Designing a minibinder for a papain-family peptidase

The target is a peptidase C1A papain C-terminal domain-containing protein from Mesangiospermae, possibly just one domain of it.

Target sequence: MVFLLRAGSCWAFSAVAAIEGITYIKTGKLIPLSEQELVDCDINGTNHGCSGGFMQNAFEFVRSNHGLTSESKYPYKGFQEECRGNQLHDHVSTISGYKTVTTRSEHSLLEAVAKQPVSVAIDAGGFGFQFYSHGIFDGPCGSSLNHGVLAVGYGTTDKDKFWIVKNSWGAGWGEDGYIRMSRDVLDSEGLCGIATRASYPTK

Starting binder: MIEEIIKKLYEQAKEINPEMSYEEFVENLKSFYKGLSPEEAQKKAIEEFKAYEKFYGKDDTEKVKKVKKMLPTMIELAKFVELLQ

A model of the two together, with the target as the first chain:
């Protein structure tokens, strides 16, 4: 039996990209990992979409699963199928767990992002984010966390501070698949709630 | 019918972002309209487009035209926003 409806998978892309990031930092190797293994095998991740907490569940799954297989061995299909992960013993990256970032603190998020890519949840429901083209995005957006993405860096240009955020909507979206989002905004949750539910894998 | 409106809107959005899944698109729509009356939803859609057009109107006129095509469908959906929740 097909066990669930076709899954939206931003949480899996966020978690995998974070693990790929720390794996590269620790080993010097950029190894494409399987989002499909998470979609098929991490049943908690498929029940809540991209509203936060799913990246943390994905990290715990990868820890308890003793790793994640490669994209080439378990390719992405865009819908959930029966879990095949226990038939593949070719785990190519492991993690020791995950940590959360102090909530409602862009300063704490900055300290974490300075060391490695960090999975974050945002409100991606508005036109500005969905159809972002270029430049430093400063809203409008809410803080109803519904989309998982990856904070990969930060910067400043002409006194405008920003986060560099990797999305999962392809290279044709935004700046080659990335968005620059205003940083150090007045709301402690950060722009679109970016500082509310951040987490990263430990390796 | 609300599902037909959502499907039309999704096809319009795919002209802009071909890799966006239907499920992610629907969740974004629900978030966009969350807690709004039909009147508030129509106003939000119009204001969001005006902000988008103001920001990108000189720099990316083709993408703005595609987003503009979505606005009448967003306004039509807003009439039924209570069924989306």

All structures and binding effects here are computed, not measured, and they may be mistaken.

Mutant 1. Q: Binder E48, in helix 3, lies against target F127 and hydrogen-bonds to its backbone. What happens with E to R at position 48? A: The mutant is far less likely to bind, by the model, and the starting design remains the baseline. No reliable placement on the target emerges. A carboxylate can accept a hydrogen bond from a backbone NH, whereas arginine's side chain is a donor, so the substitution probably removes an anchor.

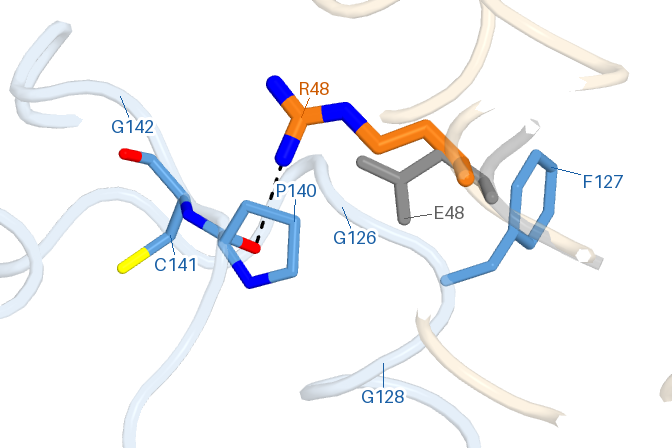
E to R at binder position 48 near target G126, F127 and G128, with the old side chain gray, the new one orange and target residues blue. Each close-up shows one of several predicted models, with close polar atoms joined by dashes; the discussion ignores those that don't recur across predictions.

Mutant 2. Q: Binder Y56, also in helix 3, rests on target S133 and H134 and hydrogen-bonds to their backbone. What does Y to L at position 56 do? A: Predicted binding is weaker, and the baseline stays. The model cannot place this mutant with confidence. Leucine lacks both the ring and the hydroxyl, which may be needed together to fit this polar loop.

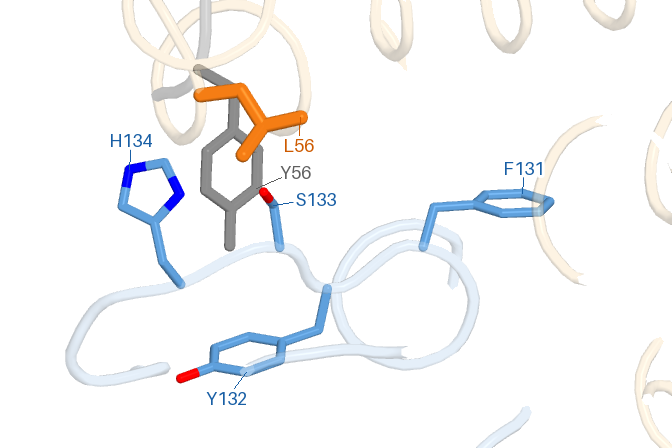
Y to L at position 56, overlaid on the earlier design's pose, near target F131, Y132, S133 and H134.

Mutant 3. Q: Binder E23, in helix 2, has no lasting contact with the target. How does E to D at position 23 fare? A: The model finds it about equally likely to bind, so the baseline is unchanged. D23 touches target A7 and binder A51 meets target P140, while binder E19 loses its hydrogen bond to the backbone of target G170. Shortening an acid at the edge of the interface seems to matter little.

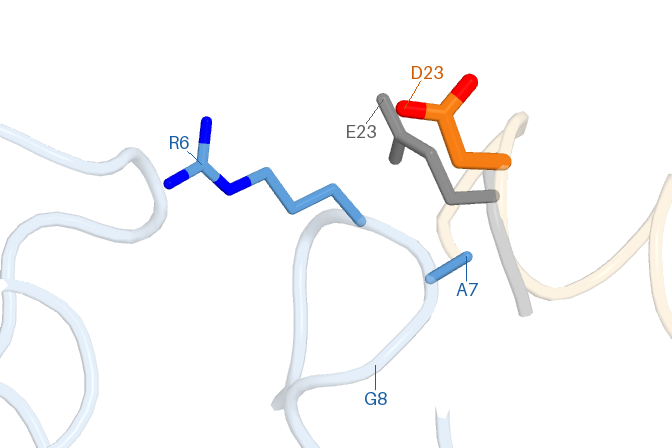
E to D at position 23, beside target R6, A7 and G8.

Mutant 4. Q: Binder M20, in the loop before helix 2, leans on target W169. What follows from M to R at position 20? A: The mutant is predicted to bind more tightly and becomes the baseline. R20 keeps the W169 contact and adds a hydrogen bond to target Q130, although binder E19 loses its bond to the target G170 backbone. The gain plausibly comes from a side chain long enough to lie along the tryptophan, with a polar tip for the glutamine.

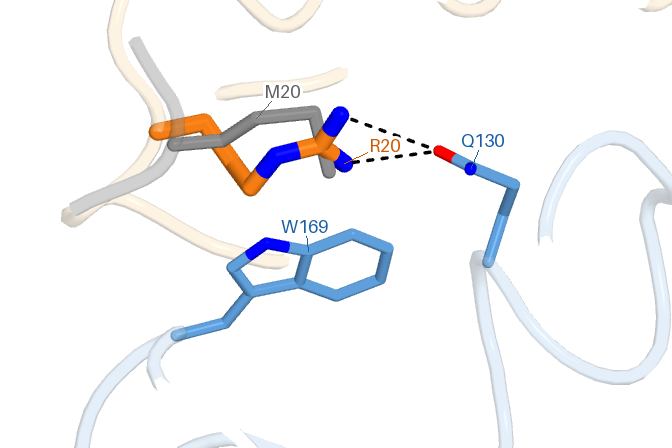
M to R at position 20, with target Q130 and W169.

Mutant 5. Q: Binder R20 now touches target Q130 and W169, while E27, in helix 2, has no consistent partner on the target. What about R to K at position 20 together with E to A at position 27? A: Predicted binding hardly changes, and neither substitution is kept. K20 reproduces arginine's contacts, and A27 touches target A7. Lysine appears to be an adequate stand-in in this setting, though the paired substitutions could mask each other.

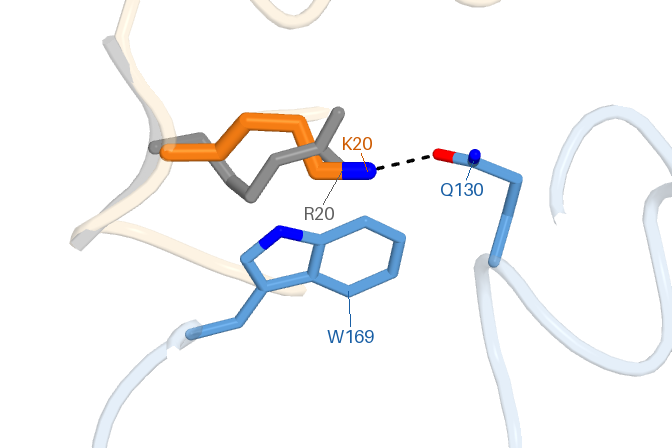
R to K at position 20, with target Q130 and W169.

Mutant 6. Q: Binder A13, in helix 1, only grazes target F131. What is the effect of A to R at position 13? A: By the model, this mutant is less likely to bind, and it is set aside. R13 does make fuller contact with F131. Bringing a charged group up to this hydrophobic ring may cost more in lost hydration than the contact repays.

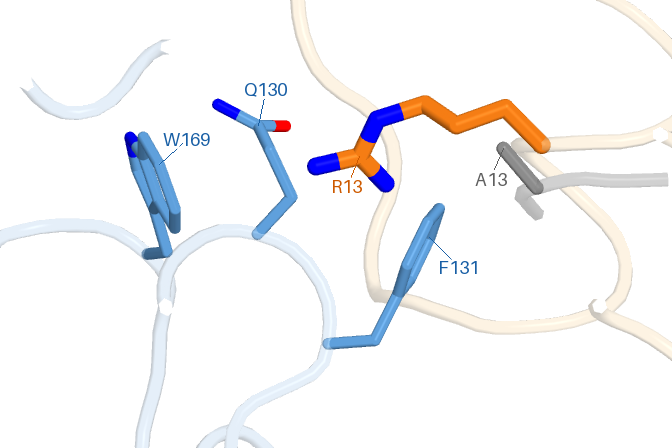
A to R at position 13, near target Q130, F131 and W169.

Mutant 7. Q: Binder Y56 sits against target S133 and H134, bonded to their backbone. How does Y to K at position 56 compare? A: It is predicted to bind more weakly, so tyrosine stays. K56 hydrogen-bonds to S133 and the H134 backbone but no longer nestles against them. Elsewhere, binder Y52 and F55 reach target F127 and F137, respectively, and binder N17 switches its backbone partner from target Q130 to W169. Taken with the leucine result, this suggests that the site favors a ring and a polar tip together.

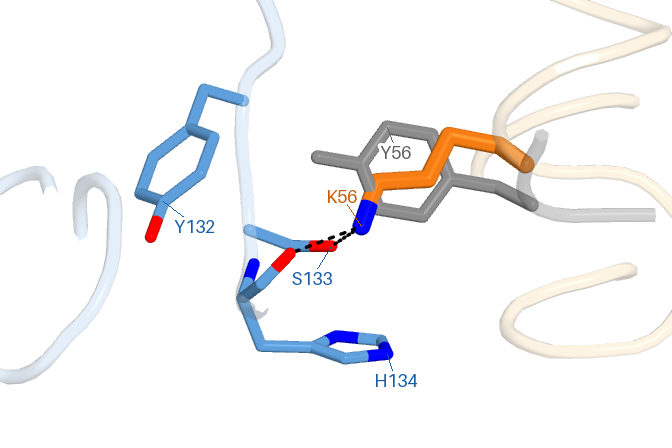
Y to K at position 56, with target Y132, S133 and H134.

Mutant 8. Q: Binder R20 hydrogen-bonds to target Q130 and lies along W169. What comes of reversing its charge, with R to E at position 20? A: The predicted strength of binding is about the same, and R20 is retained. E20 keeps both contacts, while binder E19, S21 and N28 pick up target W169, R6 and G125, respectively. Glutamine can both donate and accept hydrogen bonds, so reach and polarity probably matter more here than the sign of the charge.

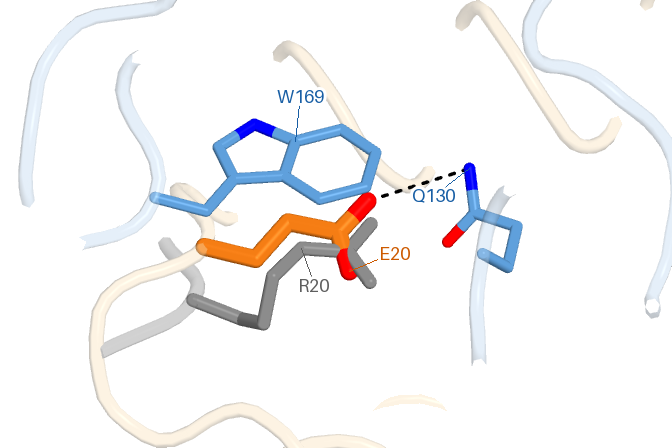
R to E at position 20, with target Q130 and W169.

Mutant 9. Q: Binder A13 brushes target F131, and N28, in helix 2, touches and hydrogen-bonds to target Q130. What results from A to L at position 13 with N to F at position 28? A: This mutant is more likely to bind, by the model, and both substitutions enter the baseline. The binder settles differently, with L13 against F131 and F28 across target G125, Q130 and F131. Binder N17, E19 and F55 gain contacts, while I16 leaves F131, and the hydrogen bonds from N17 to the Q130 backbone and from S31 to target N146 disappear. Covering more hydrophobic surface likely outweighs those losses, but neither substitution can be credited alone.

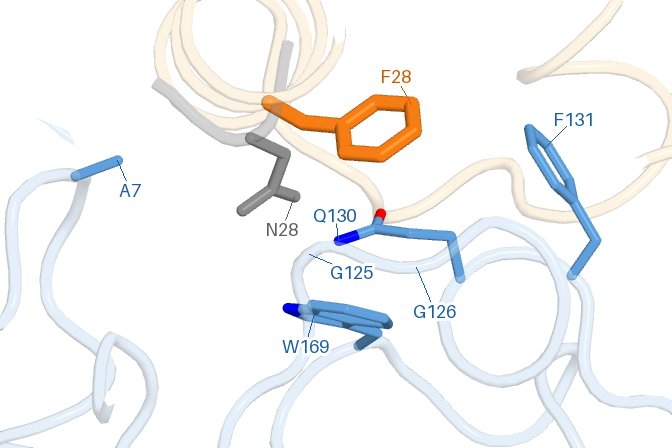
N to F at position 28, amid target A7, G125, G126, Q130, F131 and W169.

Mutant 10. Q: Binder F28 covers target G125, Q130 and F131, and A51, in helix 3, touches target P140. What do F to G at position 28 and A to T at position 51 do together? A: Predicted binding is much weaker, and the baseline holds. G28 only skims G125 and Q130, while T51 still meets P140. The binder moves, regaining some earlier contacts but losing those of its F55 with target I136 and F137, and of its N17 with target W173. Glycine leaves a gap and tends to destabilize helices, making it the likelier cause, though threonine may contribute.

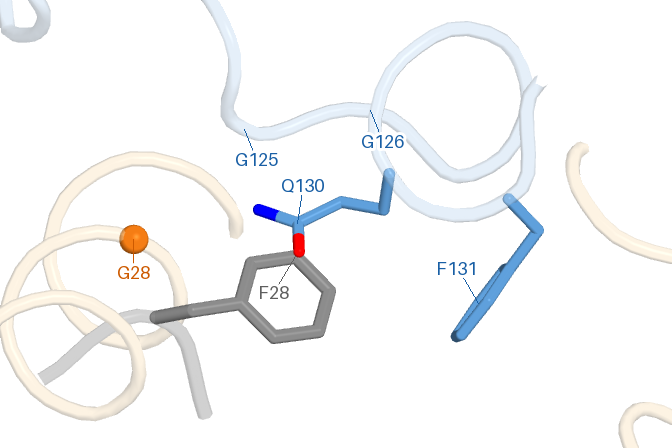
F to G at position 28, near target G125, G126, Q130 and F131.

Mutant 11. Q: Binder R20 still bridges target Q130 and W169. What does R to K at position 20 do by itself in the present baseline? A: The model makes it less likely to bind, so arginine remains. The binder is repositioned, and K20 holds no stable contact with the target. Binder N17 leaves target W173, and binder K63 loses its bond to the target G174 backbone. Lysine kept its contacts in mutant 5, so its suitability seems to depend on the surrounding residues.

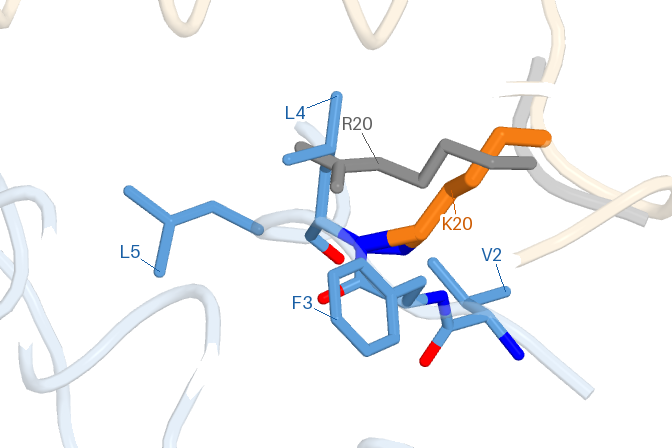
R to K at position 20, with the old binder overlaid on the new pose, near target V2, F3, L4 and L5.

Mutant 12. Q: Binder K63, in helix 4, hydrogen-bonds to the backbone of target G172 and G174. How does L serve there, in K to L at position 63? A: Binding is predicted to weaken, and the substitution is dropped. L63 makes only glancing contact with target F131 and S133. Binder I16 returns to F131, but N17, E19 and F55 each give up a contact. Lysine's amino group suits exposed backbone carbonyls, and leucine probably offers nothing to replace those bonds.

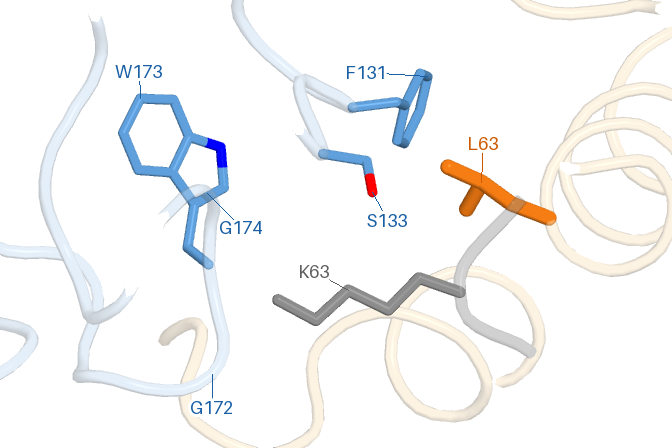
K to L at position 63, with target F131, S133, G172, W173 and G174.

Mutant 13. Q: Binder F49, in helix 3, is now only in faint contact with target F127. What happens with F to E at position 49? A: The mutant is predicted to bind more tightly and takes over as the baseline. E49 is just as marginal a contact, but binder A45 and L71 now meet F127, and binder N17 meets target G172. The residue's own contacts do not explain the gain. Removing a bulky ring may let its neighbors close around F127.

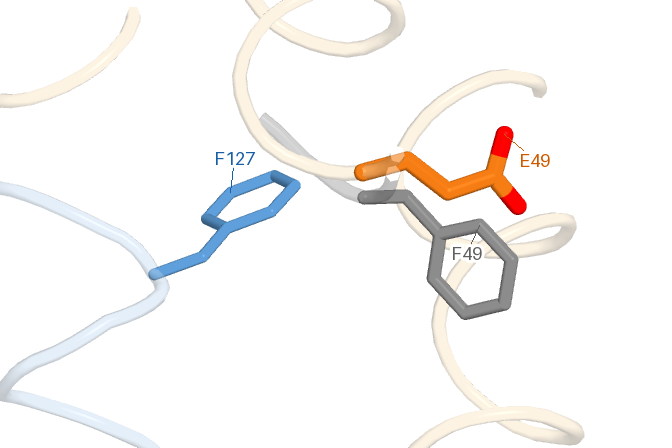
F to E at position 49, beside target F127.

Mutant 14. Q: Binder R20 engages target Q130 and W169, and F28 now lies over target G125, F127 and Q130. What is the outcome of R to K at position 20 with F to N at position 28? A: It is far less likely to bind, by the model, and both substitutions are discarded. K20 scarcely reaches its partners, and N28 touches target L5 and Q130 but neither G125 nor F127. Binder F25 leaves target F131, although binder M74 reaches it and binder F32 gains target G126. Lysine was already unfavorable in mutant 11, and losing the ring plausibly adds to the cost.

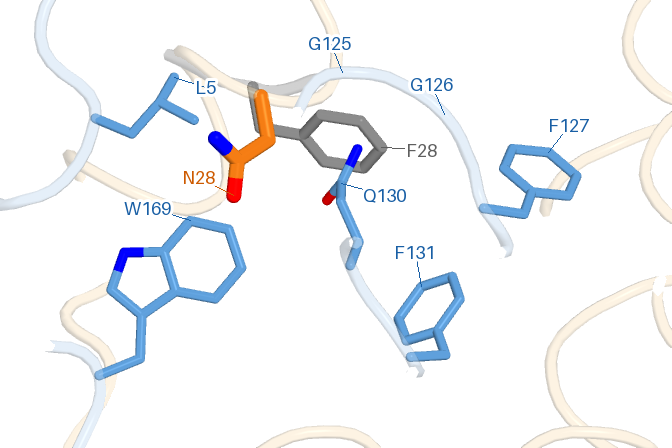
F to N at position 28, near target L5, G125, F127, Q130, F131 and W169.

Mutant 15. Q: Binder N17, in the loop after helix 1, hydrogen-bonds to the backbone of target W169 and touches G172. What does N to Q at position 17 bring? A: The prediction for binding is essentially unchanged, and N17 stays. Q17 bonds to the backbone of target Q130 instead and rests on W173. The longer amide apparently trades one set of partners for an equivalent one.

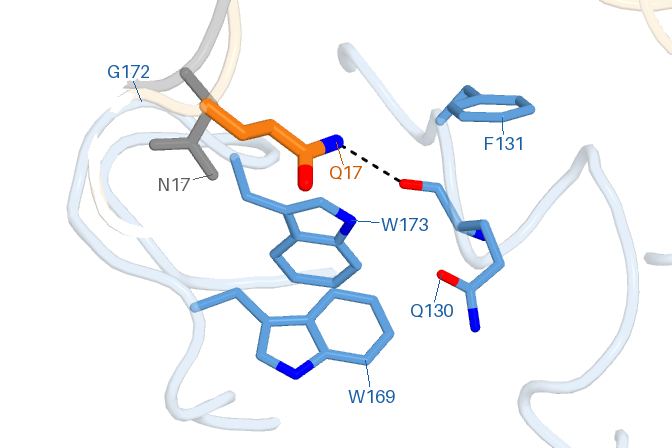
N to Q at position 17, among target Q130, F131, W169, G172 and W173.

Mutant 16. Q: Binder V64, in helix 4, lightly touches target S133 and H134. How does V to E at position 64 turn out? A: Weaker binding is predicted, so the baseline stands. E64 hydrogen-bonds to both residues and presses against S133, but binder D59 loses its bond to H134, and binder F55 loses target D138. The new acid may compete with D59, displacing existing contacts as it forms its own.

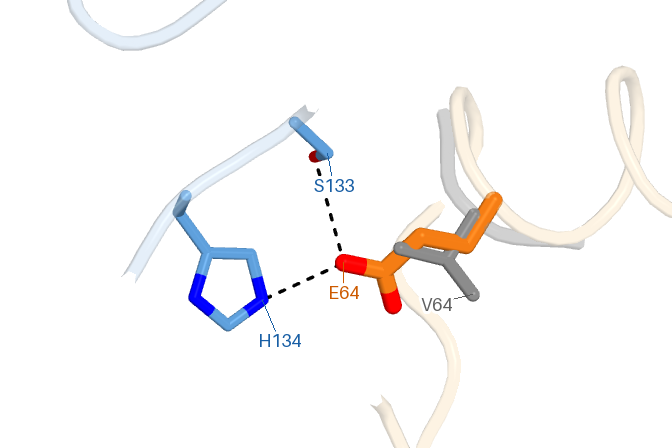
V to E at position 64, with target S133 and H134.

Mutant 17. Q: Binder E19, in the loop before helix 2, touches target G170 and hydrogen-bonds to the A171 backbone. What follows from E to D at position 19? A: The mutant is about as likely to bind as the baseline, by the model, and is not adopted. The shorter D19 merely brushes target W169, G170 and A171. Glutamate's contacts here probably contribute little.

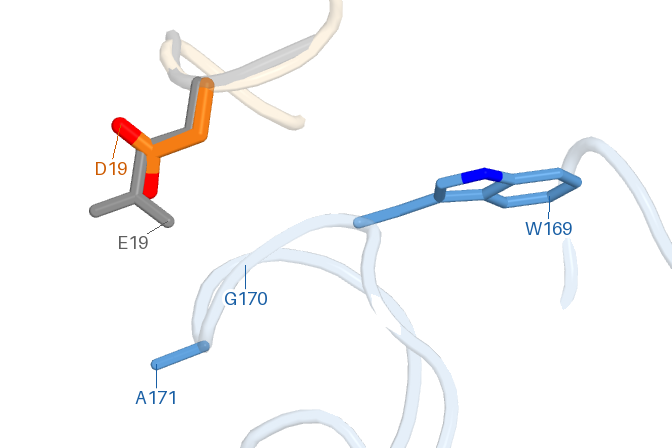
E to D at position 19, beside target W169, G170 and A171.

The best design overall is mutant 13, which carries A to L at position 13, M to R at position 20, N to F at position 28 and F to E at position 49. By the model, it is far more likely to bind than the start, and its interface is confidently predicted.

Final binder: MIEEIIKKLYEQLKEINPERSYEEFVEFLKSFYKGLSPEEAQKKAIEEEKAYEKFYGKDDTEKVKKVKKMLPTMIELAKFVELLQ

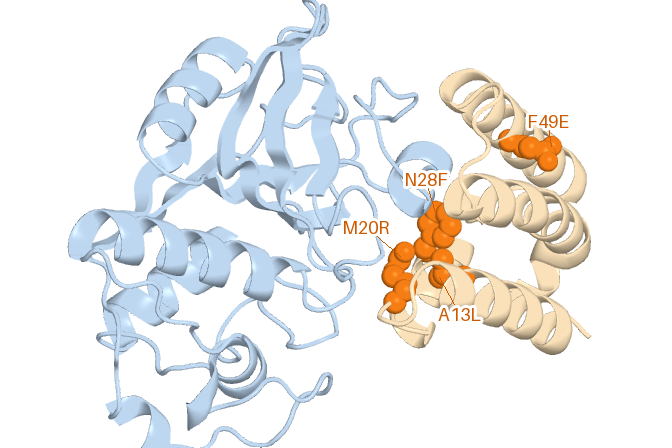
The final complex, with the target pale blue, the binder pale orange and side chains that differ from the start as orange spheres.

The predictions favor a hydrophobic cover over target F127 and F131, supplied by binder F25, F28, F32, A45, Y52, V67, M70, L71 and M74, with F55 on target I136, F137 and D138. Most of these are not tested individually. An aromatic at binder position 28 appears in the best designs, though it is only ever changed alongside another residue. Position 49 does better with glutamate than with phenylalanine.

Around that cover, the model favors polar groups that meet the target's backbone: the binder's acid at 48 for F127, tyrosine at 56 for S133 and H134, and lysine at 63 for G172 and G174. Binder position 20 suits a long polar side chain spanning target Q130 and W169, with arginine the most dependable of those tried. Positions 17, 19 and 23 tolerate conservative substitutions. The predictions argue against arginine at 13 or 48, leucine or lysine at 56, leucine at 63, glutamate at 64 and, in the later designs, lysine at 20. A new contact is not enough by itself, especially when it displaces existing ones.